A leucine in a loop of the target, a PqqD family protein from an Actinomycetota bacterium, lay at the centre of the site, surrounded by side chains from a 121-residue nanobody.

Target sequence: MSGQADRYRRMPLVEWTVSNNAVQLSPPTGKAVDLVGSAAVVWAVLEEPRTLAAVTREAFDLDPALDEYQVRTILESLVAQRVVARDAADGAGDVAV

Starting nanobody: QVQLQESGGGLVQAGGSLRLSCAASGRTYGIQTMGWFRQAPGTEREFVAAIRWRTGRTYYADSVKGRFTISIDKAKNTVYLQMNSLKPEDTAVYYCAAEVLESRFMAMLYWGQGTQVTVSS

Here is the predicted structure of the unmutated complex.
């Protein structure tokens, strides 16, 4: 990692279903999670790992009312729910389930 | 439907090594990620390692990082877990899992039967 910002990514090995602008996530450990609105958008953008700036740019393309603070808040909530992981830029690699 | 067959478990002394294999068969074209979970009696199932099929990107639980290595052989639809420097706390049933994209709107997990790993002190 060449001094880049942290990257966010979907946790691997999570079942999911999309319907009616919502995403239903079923991790094999922990609680099922229902994402709606902006949270569903942020999760969808993470089809590939992305920095906060990249997530914000992609999410803004879908909903111009979203800003970096809102996206950061959503990402940290998804990390707390263990459906998204934050990988440290310096390679410290805190990839916990 | 995807079927997963694990092998390679067994009894080993602390500090030793084992290699687990998991072969996928059936409708394997949708596999996105394969990996391993483990469960010891009286505990919750926990994530061990995963590998993205297309990119080869790997993920490890903190408890195994630096000791375990996950790898794939795409031609055989097989994932491997090389377990080195084994500790008694690694004792568990190890389950292979495959994340399969069933449609653009749904990903499902498939599981193997589990293979016992026992690490004696």
């Amino acid at each position: 990692m060449s001094g880049q910002a942290d990257r966010y990514r979907r946790m691997p090995l999570v079942e999911w279903t999309v319907s009616n602008n919502a995403v239903q996530l079923s991790p094999p450990t922990g609680k099922a999670v229902d994402l709606v609105g902006s949270a569903a958008v942020v999760w969808a953008v993470l089809e590939e790992p992305r920095t906060l700036a990249a997530v914000t740019r992609e999410a803004f393309d879908l909903d111009p009312a979203l800003d970096e603070y809102q996206v950061r808040t959503i990402l940290e909530s998804l990390v707390a729910q263990r459906v998204v992981a934050r990988d440290a830029a310096d390679g410290a690699g805190d990839v916990a389930v | 439907q995807v079927q997963l067959q694990e092998s390679g478990g067994g009894l080993v002394q602390a500090g030793g090594s084992l290699r687990l294999s998991c072969a996928a068969s059936g409708r394997t074209y949708g596999i996105q990620t394969m990996g391993w979970f483990r469960q010891a009696p009286g505990t919750e199932r926990e994530f061990v390692a995963a590998i993205r099929w297309r990119t080869g990107r790997t993920y490890y639980a903190d408890s195994v990082k630096g000791r375990f290595t996950i790898s794939i052989d795409k031609a055989k639809n097989t994932v491997y877990l090389q377990m080195n420097s084994l500790k008694p706390e690694d004792t568990a049933v190890y389950y292979c899992a495959a994340e399969v994209l069933e449609s653009r709107f749904m990903a499902m997990l498939y599981w193997g039967q589990g293979t016992q790993v026992t690490v004696s002190s």

That leucine, target L13, met binder T33, F37, A50, A97, E99 and L109. Just beyond it, the nanobody's CDR3 loop ran along a target strand, pairing backbones with W16 and V18. All structures and binding effects described here were computed, and none was measured. Numbering is sequential along each chain and follows no antibody scheme. Changes were always in the binder, and each candidate was built on and compared with the best so far, called the working design.

## Candidate 1

G35R replaced a CDR1 glycine that grazed target L13. In CDR3, L101I altered a contact with target W16, and L109I one with target L13, E15 and P28. Following these changes, the complex was predicted to be much less stable, and no reliable binding arrangement emerged. Arginine may have been too large for the space beside the target leucine, though either isoleucine could also have fitted poorly.

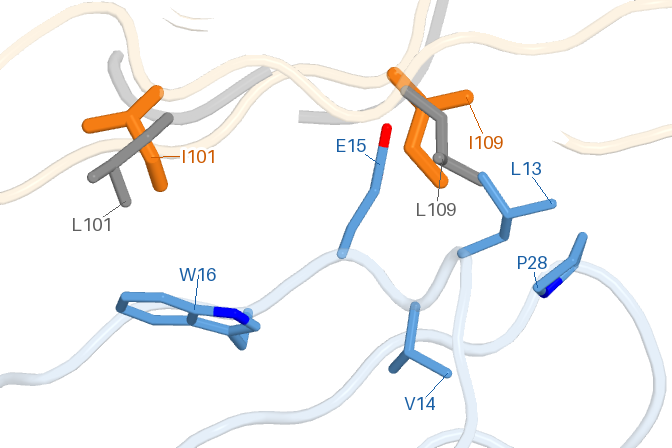
L109I and L101I overlaid on the earlier pose near target L13, E15, W16 and P28, with old side chains gray, new ones orange and target residues blue. Here and below, any dashes link polar atoms that lie close in one sampled model; only those that persist from model to model count as bonds in the text.

## Candidate 2

F105W enlarged the CDR3 residue lying against target V18, while L109H replaced the leucine spanning target L13, E15 and P28. With this pair, the binder ended up binding far worse in the prediction, and its placement was uncertain. A polar imidazole plausibly suited the nonpolar leucine and proline poorly.

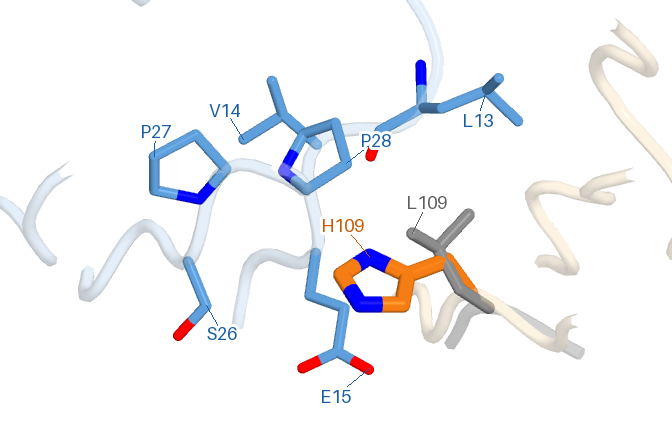
L109H beside target L13, E15 and P28.

## Candidate 3

Y59Q removed a CDR2 ring resting on target R9 and P12, R104H changed a CDR3 residue that brushed target W16, and L109R replaced the leucine beside target L13. Relative to the working design, they greatly weakened the predicted association, leaving no dependable pose. Lost ring packing and a charge among nonpolar groups were both possible causes.

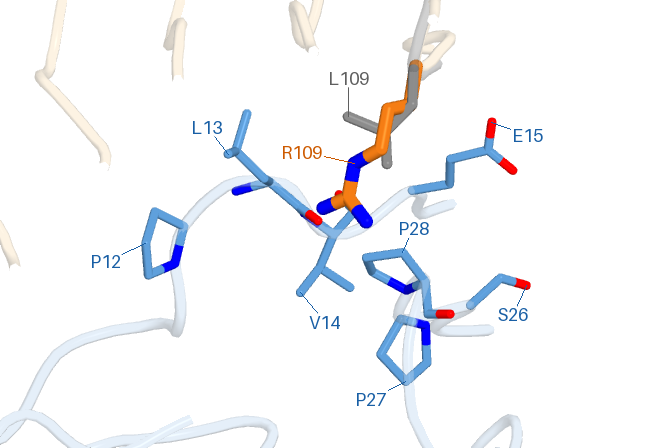
L109R overlaid on the earlier pose near target L13, E15 and P28.

## Candidate 4

Y59W enlarged the ring on target R9 and P12, and L109S shortened the side chain reaching target L13, E15 and P28. As a result, much predicted affinity was lost, and the binder shifted. W59 kept both partners, and S109 hydrogen-bonded to the backbone of target L13 and stayed against E15. However, target L13 lost its packing with binder residues 33, 50 and 109, and binder F37 left target T29. The new hydrogen bond apparently could not repay the lost nonpolar contact.

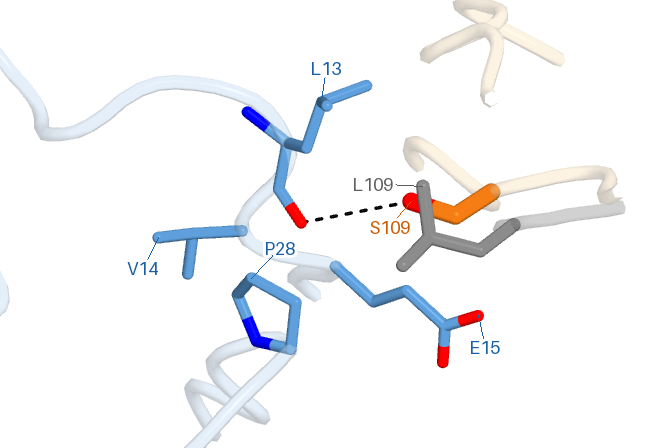
L109S beside target L13, E15 and P28.

## Candidate 5

R52G removed a CDR2 side chain with no steady partner. E99R reversed the charge of a CDR3 residue that lay against target L13 and hydrogen-bonded to its backbone. The pair was computed to be strongly unfavorable. R99 still touched target L13 but bonded to the backbone of V14 instead, and binder F37 lost target T29. Glutamate can accept a hydrogen bond from a backbone NH, whereas arginine's side chain only donates, which may explain the switch.

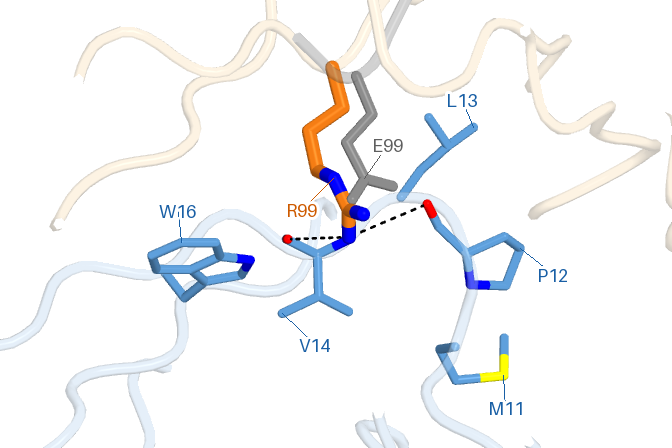
E99R beside target L13 and V14.

## Candidate 6

F105V and A107F changed the two CDR3 residues whose backbones paired with target V18 and W16, respectively. Following this exchange of bulk, the modelled complex was far less stable and had no well-defined geometry. A rigid ring at 107 may have crowded the target tryptophan and disturbed the pairing.

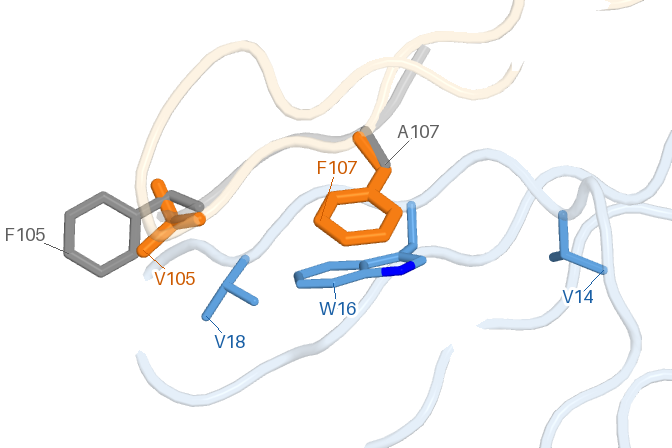
F105V and A107F near target W16 and V18.

## Candidate 7

A97Q lengthened a CDR3 side chain touching target L13. M106L altered a marginal contact with target W16 and T17, and M108K replaced a methionine resting on target E15. The resulting binder was expected to bind much worse and could not be placed reliably. Glutamine perhaps brought too much size and polarity up against the target leucine.

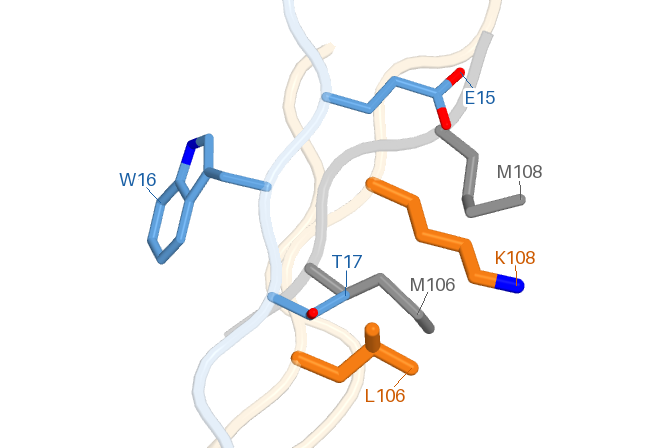
M106L and M108K near target E15, W16 and T17.

## Candidate 8

A97F and E99R replaced two residues packed against target L13, the second also bonded to its backbone. Relative to the working design, they sharply weakened the computed association, and no trustworthy pose remained. Phenylalanine is nonpolar, so if position 97 contributed, limited room was a likelier cause than polarity.

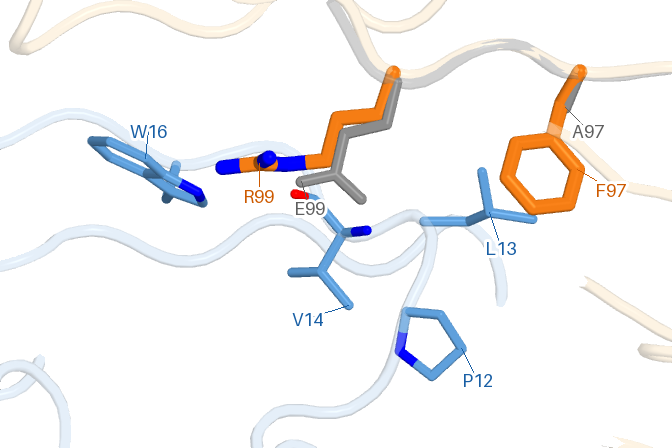
E99R and A97F overlaid on the earlier pose near target P12, L13 and V14.

## Candidate 9

A50L enlarged a CDR2 residue touching target P12 and L13, E99K replaced the glutamate bonded to that leucine's backbone, and F105Y added a hydroxyl to the ring on target V18. As a result, predicted affinity fell steeply and the binding mode became unclear. Crowding at 50 or loss of the acceptor at 99 could have been responsible.

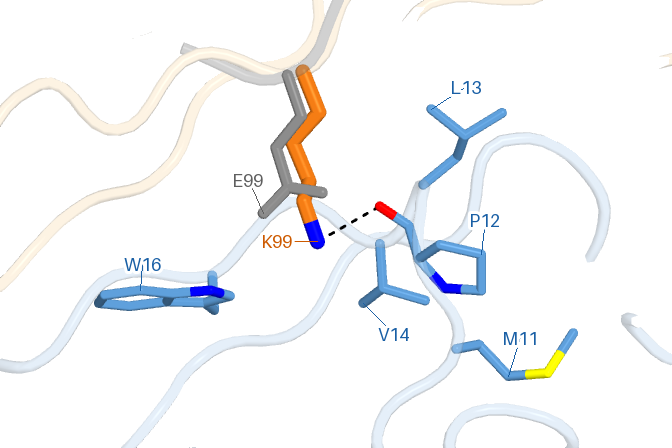
E99K beside target P12, L13 and V14.

## Candidate 10

F105Y, at the contact with target V18, was combined with M108R, replacing the methionine against target E15. The prediction was favorable, and this candidate became the working design. Y105 retained both its packing and its backbone bond with target V18, while R108 only skimmed target E15. Arginine may have offered a loose attraction to that glutamate, but no salt bridge appeared, and the contacts did not explain the gain.

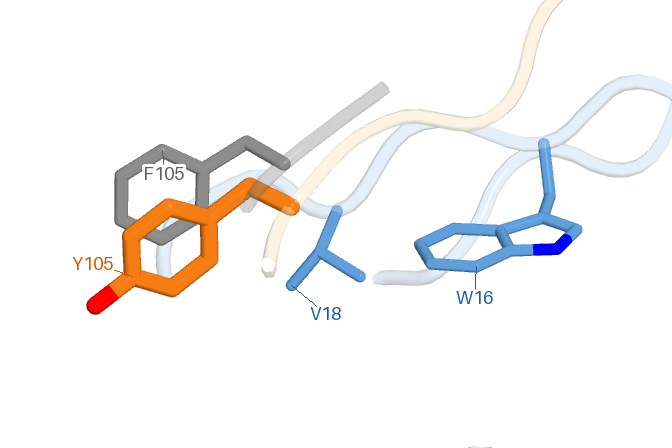
F105Y beside target W16 and V18.

## Candidate 11

S103N changed a CDR3 residue with no steady partner, and A107K lengthened the one paired with target W16. Following these changes, the complex was predicted to be less stable. N103 remained free of steady contacts, and K107 kept both the backbone bond and the packing. A flexible chain could apparently be accommodated at 107, but the contacts left the decline unexplained.

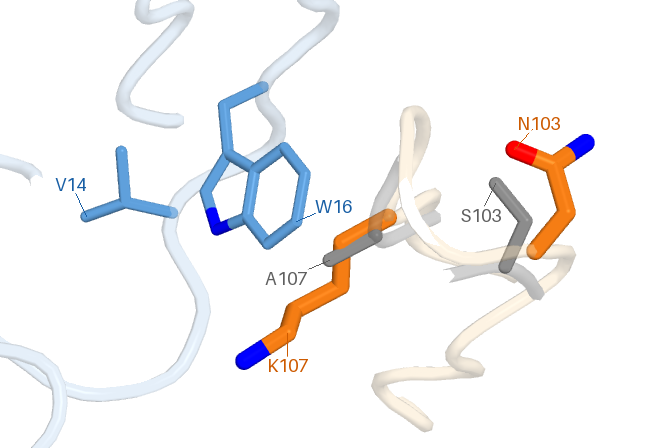
A107K and S103N near target V14 and W16.

## Candidate 12

In CDR1, T33V and G35K altered a firm and a faint contact with target L13. In CDR2, T58Y replaced a threonine that grazed target V95. This binder ended up binding far worse in the model, with no settled orientation. Valine is close to threonine in size, so the long, charged lysine seemed a likelier source of trouble.

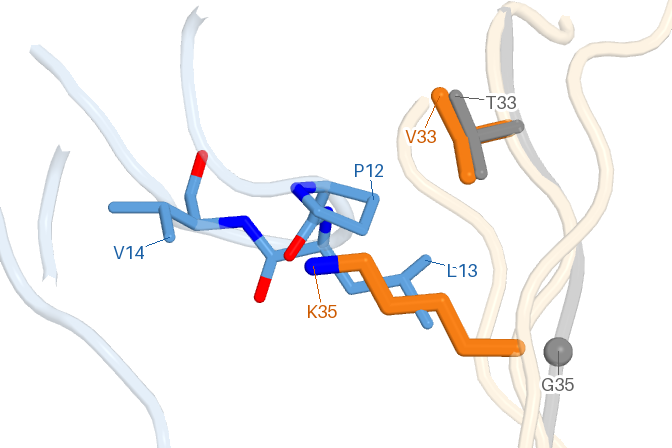
T33V and G35K overlaid on the earlier pose near target P12, L13 and V14.

## Candidate 13

E99Q neutralized the glutamate bonded to target L13, Y105V removed the ring on target V18, and R108E reversed the charge near target E15. Relative to the working design, they weakened the predicted association. Q99 left target L13 and bonded to the backbone of V14. V105 kept both interactions with target V18, so backbone pairing did not require a ring there. E108 barely met target E15, but repulsion between the acids may have added to the cost of the lost leucine contact.

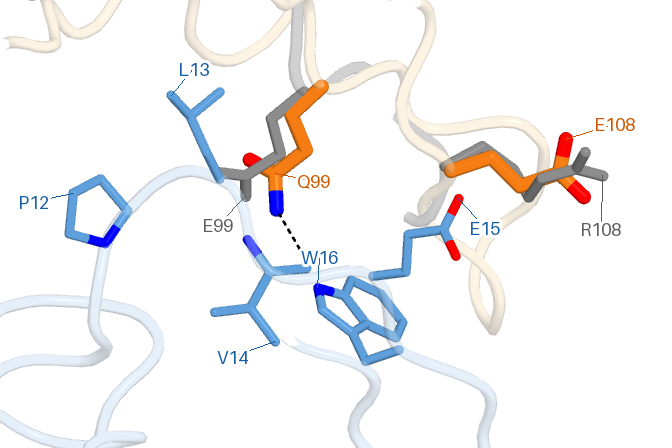
E99Q and R108E near target L13, V14 and E15.

## Candidate 14

G35A added a methyl group close to target L13, Y59N removed the ring on target R9, P12 and V95, and A107Y replaced the alanine against target W16. As a result, a large share of the expected affinity was lost, along with any clear pose. The ring at 107 echoed candidate 6, although either other change could have contributed.

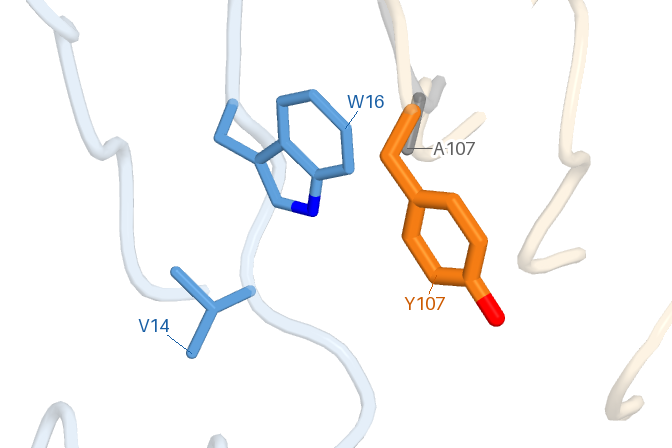
A107Y beside target V14 and W16.

## Candidate 15

Y105N, A107D and L109R changed the CDR3 residues lying on target V18, W16 and L13, respectively. Together they were modelled as highly unfavorable, and the binder found no convincing position. Three polar side chains probably made a poor cover for this largely nonpolar surface.

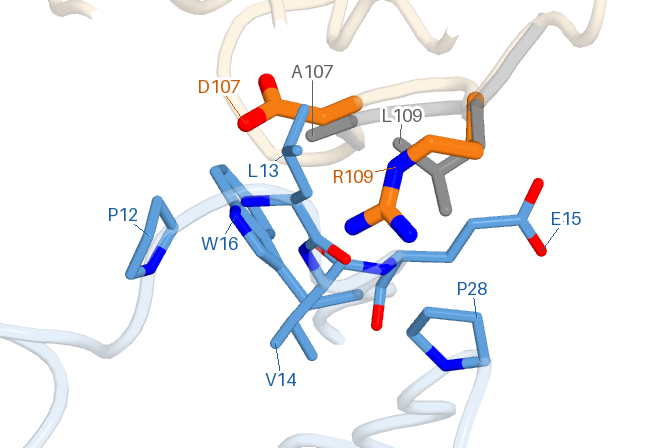
L109R and A107D overlaid on the earlier pose near target L13, E15, W16 and P28.

## Candidate 16

M34W enlarged a CDR1 residue that scarcely reached target L13, and A107P replaced the alanine backbone-bonded to target W16. Following these changes, the computed complex was much less stable. W34 remained marginal. P107 still touched target W16, but the hydrogen bond vanished, consistent with proline's lack of a backbone NH. Binder Y105 gained contact with target W16 while L101 lost it, E99 lost its bond to target L13, and L109 left target P28. The disturbance seemed to have spread along CDR3.

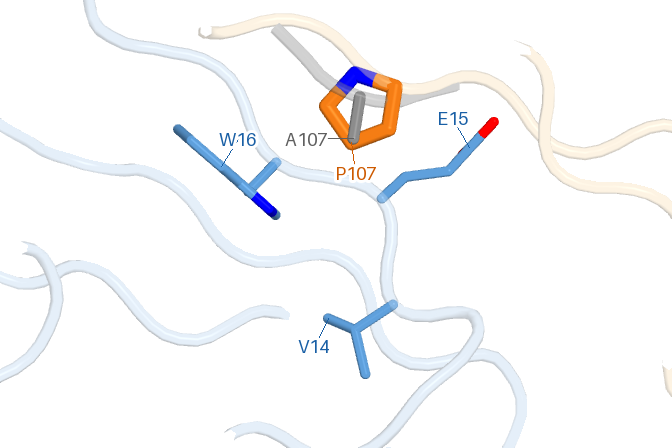
A107P beside target E15 and W16.

## Candidate 17

T33H replaced the threonine on target L13. In CDR2, R57S removed an arginine that formed a salt bridge with target D87 in the working design, and T58K changed the residue grazing target V95. This binder was predicted to bind better and became the working design.

H33 packed against both target P12 and L13, S57 had no steady partner, and K58 brushed target G93. Two unchanged binder arginines gained contacts: R52 with the backbone of target E47, and R54 through a salt bridge with target E48. Broader coverage of the target loop and these polar contacts plausibly outweighed the lost bridge, though no single change could be credited.

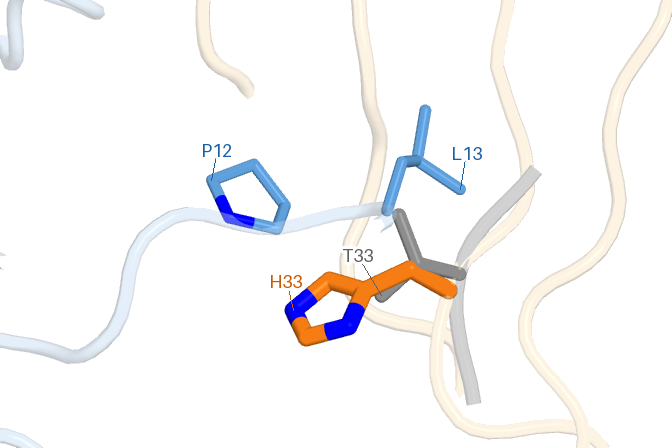
T33H beside target P12 and L13.

## Candidate 18

R52G removed the arginine now engaging target E47 and E48, E99F replaced the glutamate bonded to target L13, and A107Y changed the alanine on target W16. Relative to the working design, they severely weakened the modelled association, and no credible pose was found. Neither glycine nor phenylalanine could supply the original side-chain hydrogen bonds, and the tyrosine may have added crowding.

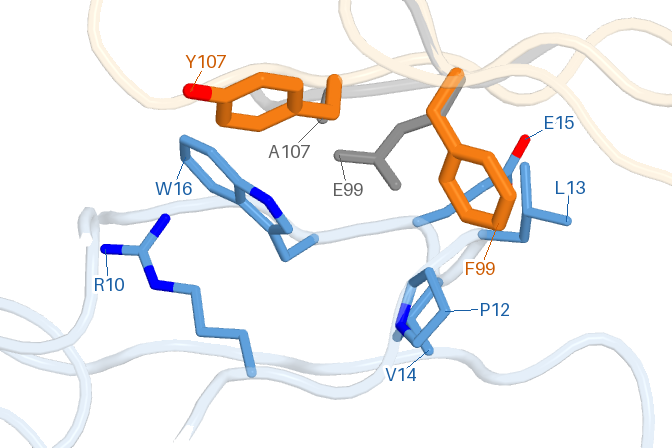
A107Y and E99F overlaid on the earlier pose near target L13, V14 and W16.

## Candidate 19

G35N added a side chain near target L13, Y59W enlarged the ring on target R9, and R108A trimmed the arginine near target E15. As a result, predicted affinity dropped greatly and the arrangement was left unresolved. Every candidate that replaced G35 had lost its pose, suggesting little room there, although that change was never made alone.

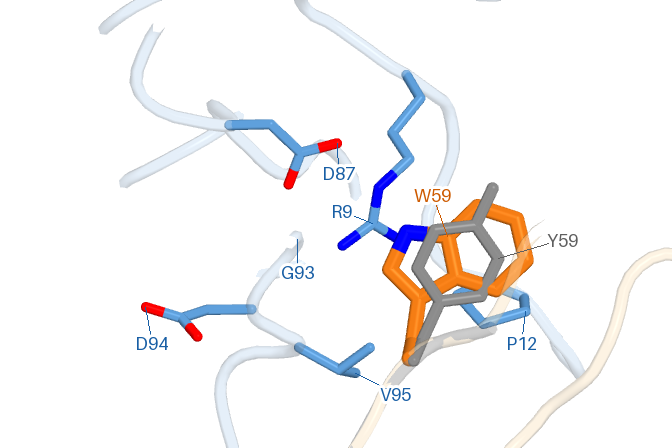
Y59W overlaid on the earlier pose near target R9, P12 and V95.

## The resulting design

Candidate 17 was the best overall, carrying T33H, R57S, T58K, F105Y and M108R. It was predicted to bind far better than the starting nanobody, with a confidently modelled interface.

Final sequence: QVQLQESGGGLVQAGGSLRLSCAASGRTYGIQHMGWFRQAPGTEREFVAAIRWRTGSKYYADSVKGRFTISIDKAKNTVYLQMNSLKPEDTAVYYCAAEVLESRYMARLYWGQGTQVTVSS

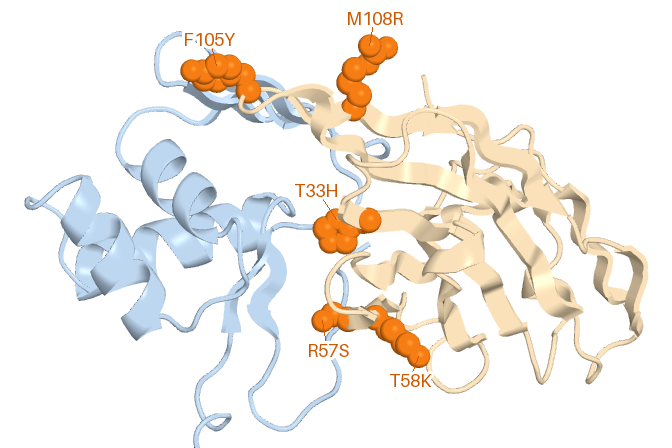
The whole final complex, with the target pale blue, the binder pale orange and side chains that differ from the start as orange spheres.

## What the target wanted

Every candidate combined changes, so preferences at single positions remained inferences. The predictions favored a close, largely nonpolar enclosure for target L13, formed by binder F37, A50 and L109, with H33 also covering target P12. They favored small residues at binder positions 35, 50 and 97, and glutamate at 99 to hydrogen-bond to the target leucine's backbone.

Along the target strand, they favored intact backbone bonds from binder 105, 107 and 109 to target V18, W16 and E15. Tyrosine at 105, alanine at 107 and leucines at 101 and 109 supplied the packing. Around the rim, the preferred design set binder Y59 on target R9 and W111 on target P28, and offered basic side chains to the target's acids: R52 and R54 to E48, and K65 to D94.

The predictions argued against candidates that crowded target L13, replaced binder E99 or Y59, gave up the leucine at 109, or put proline, aspartate or an aromatic ring at 107.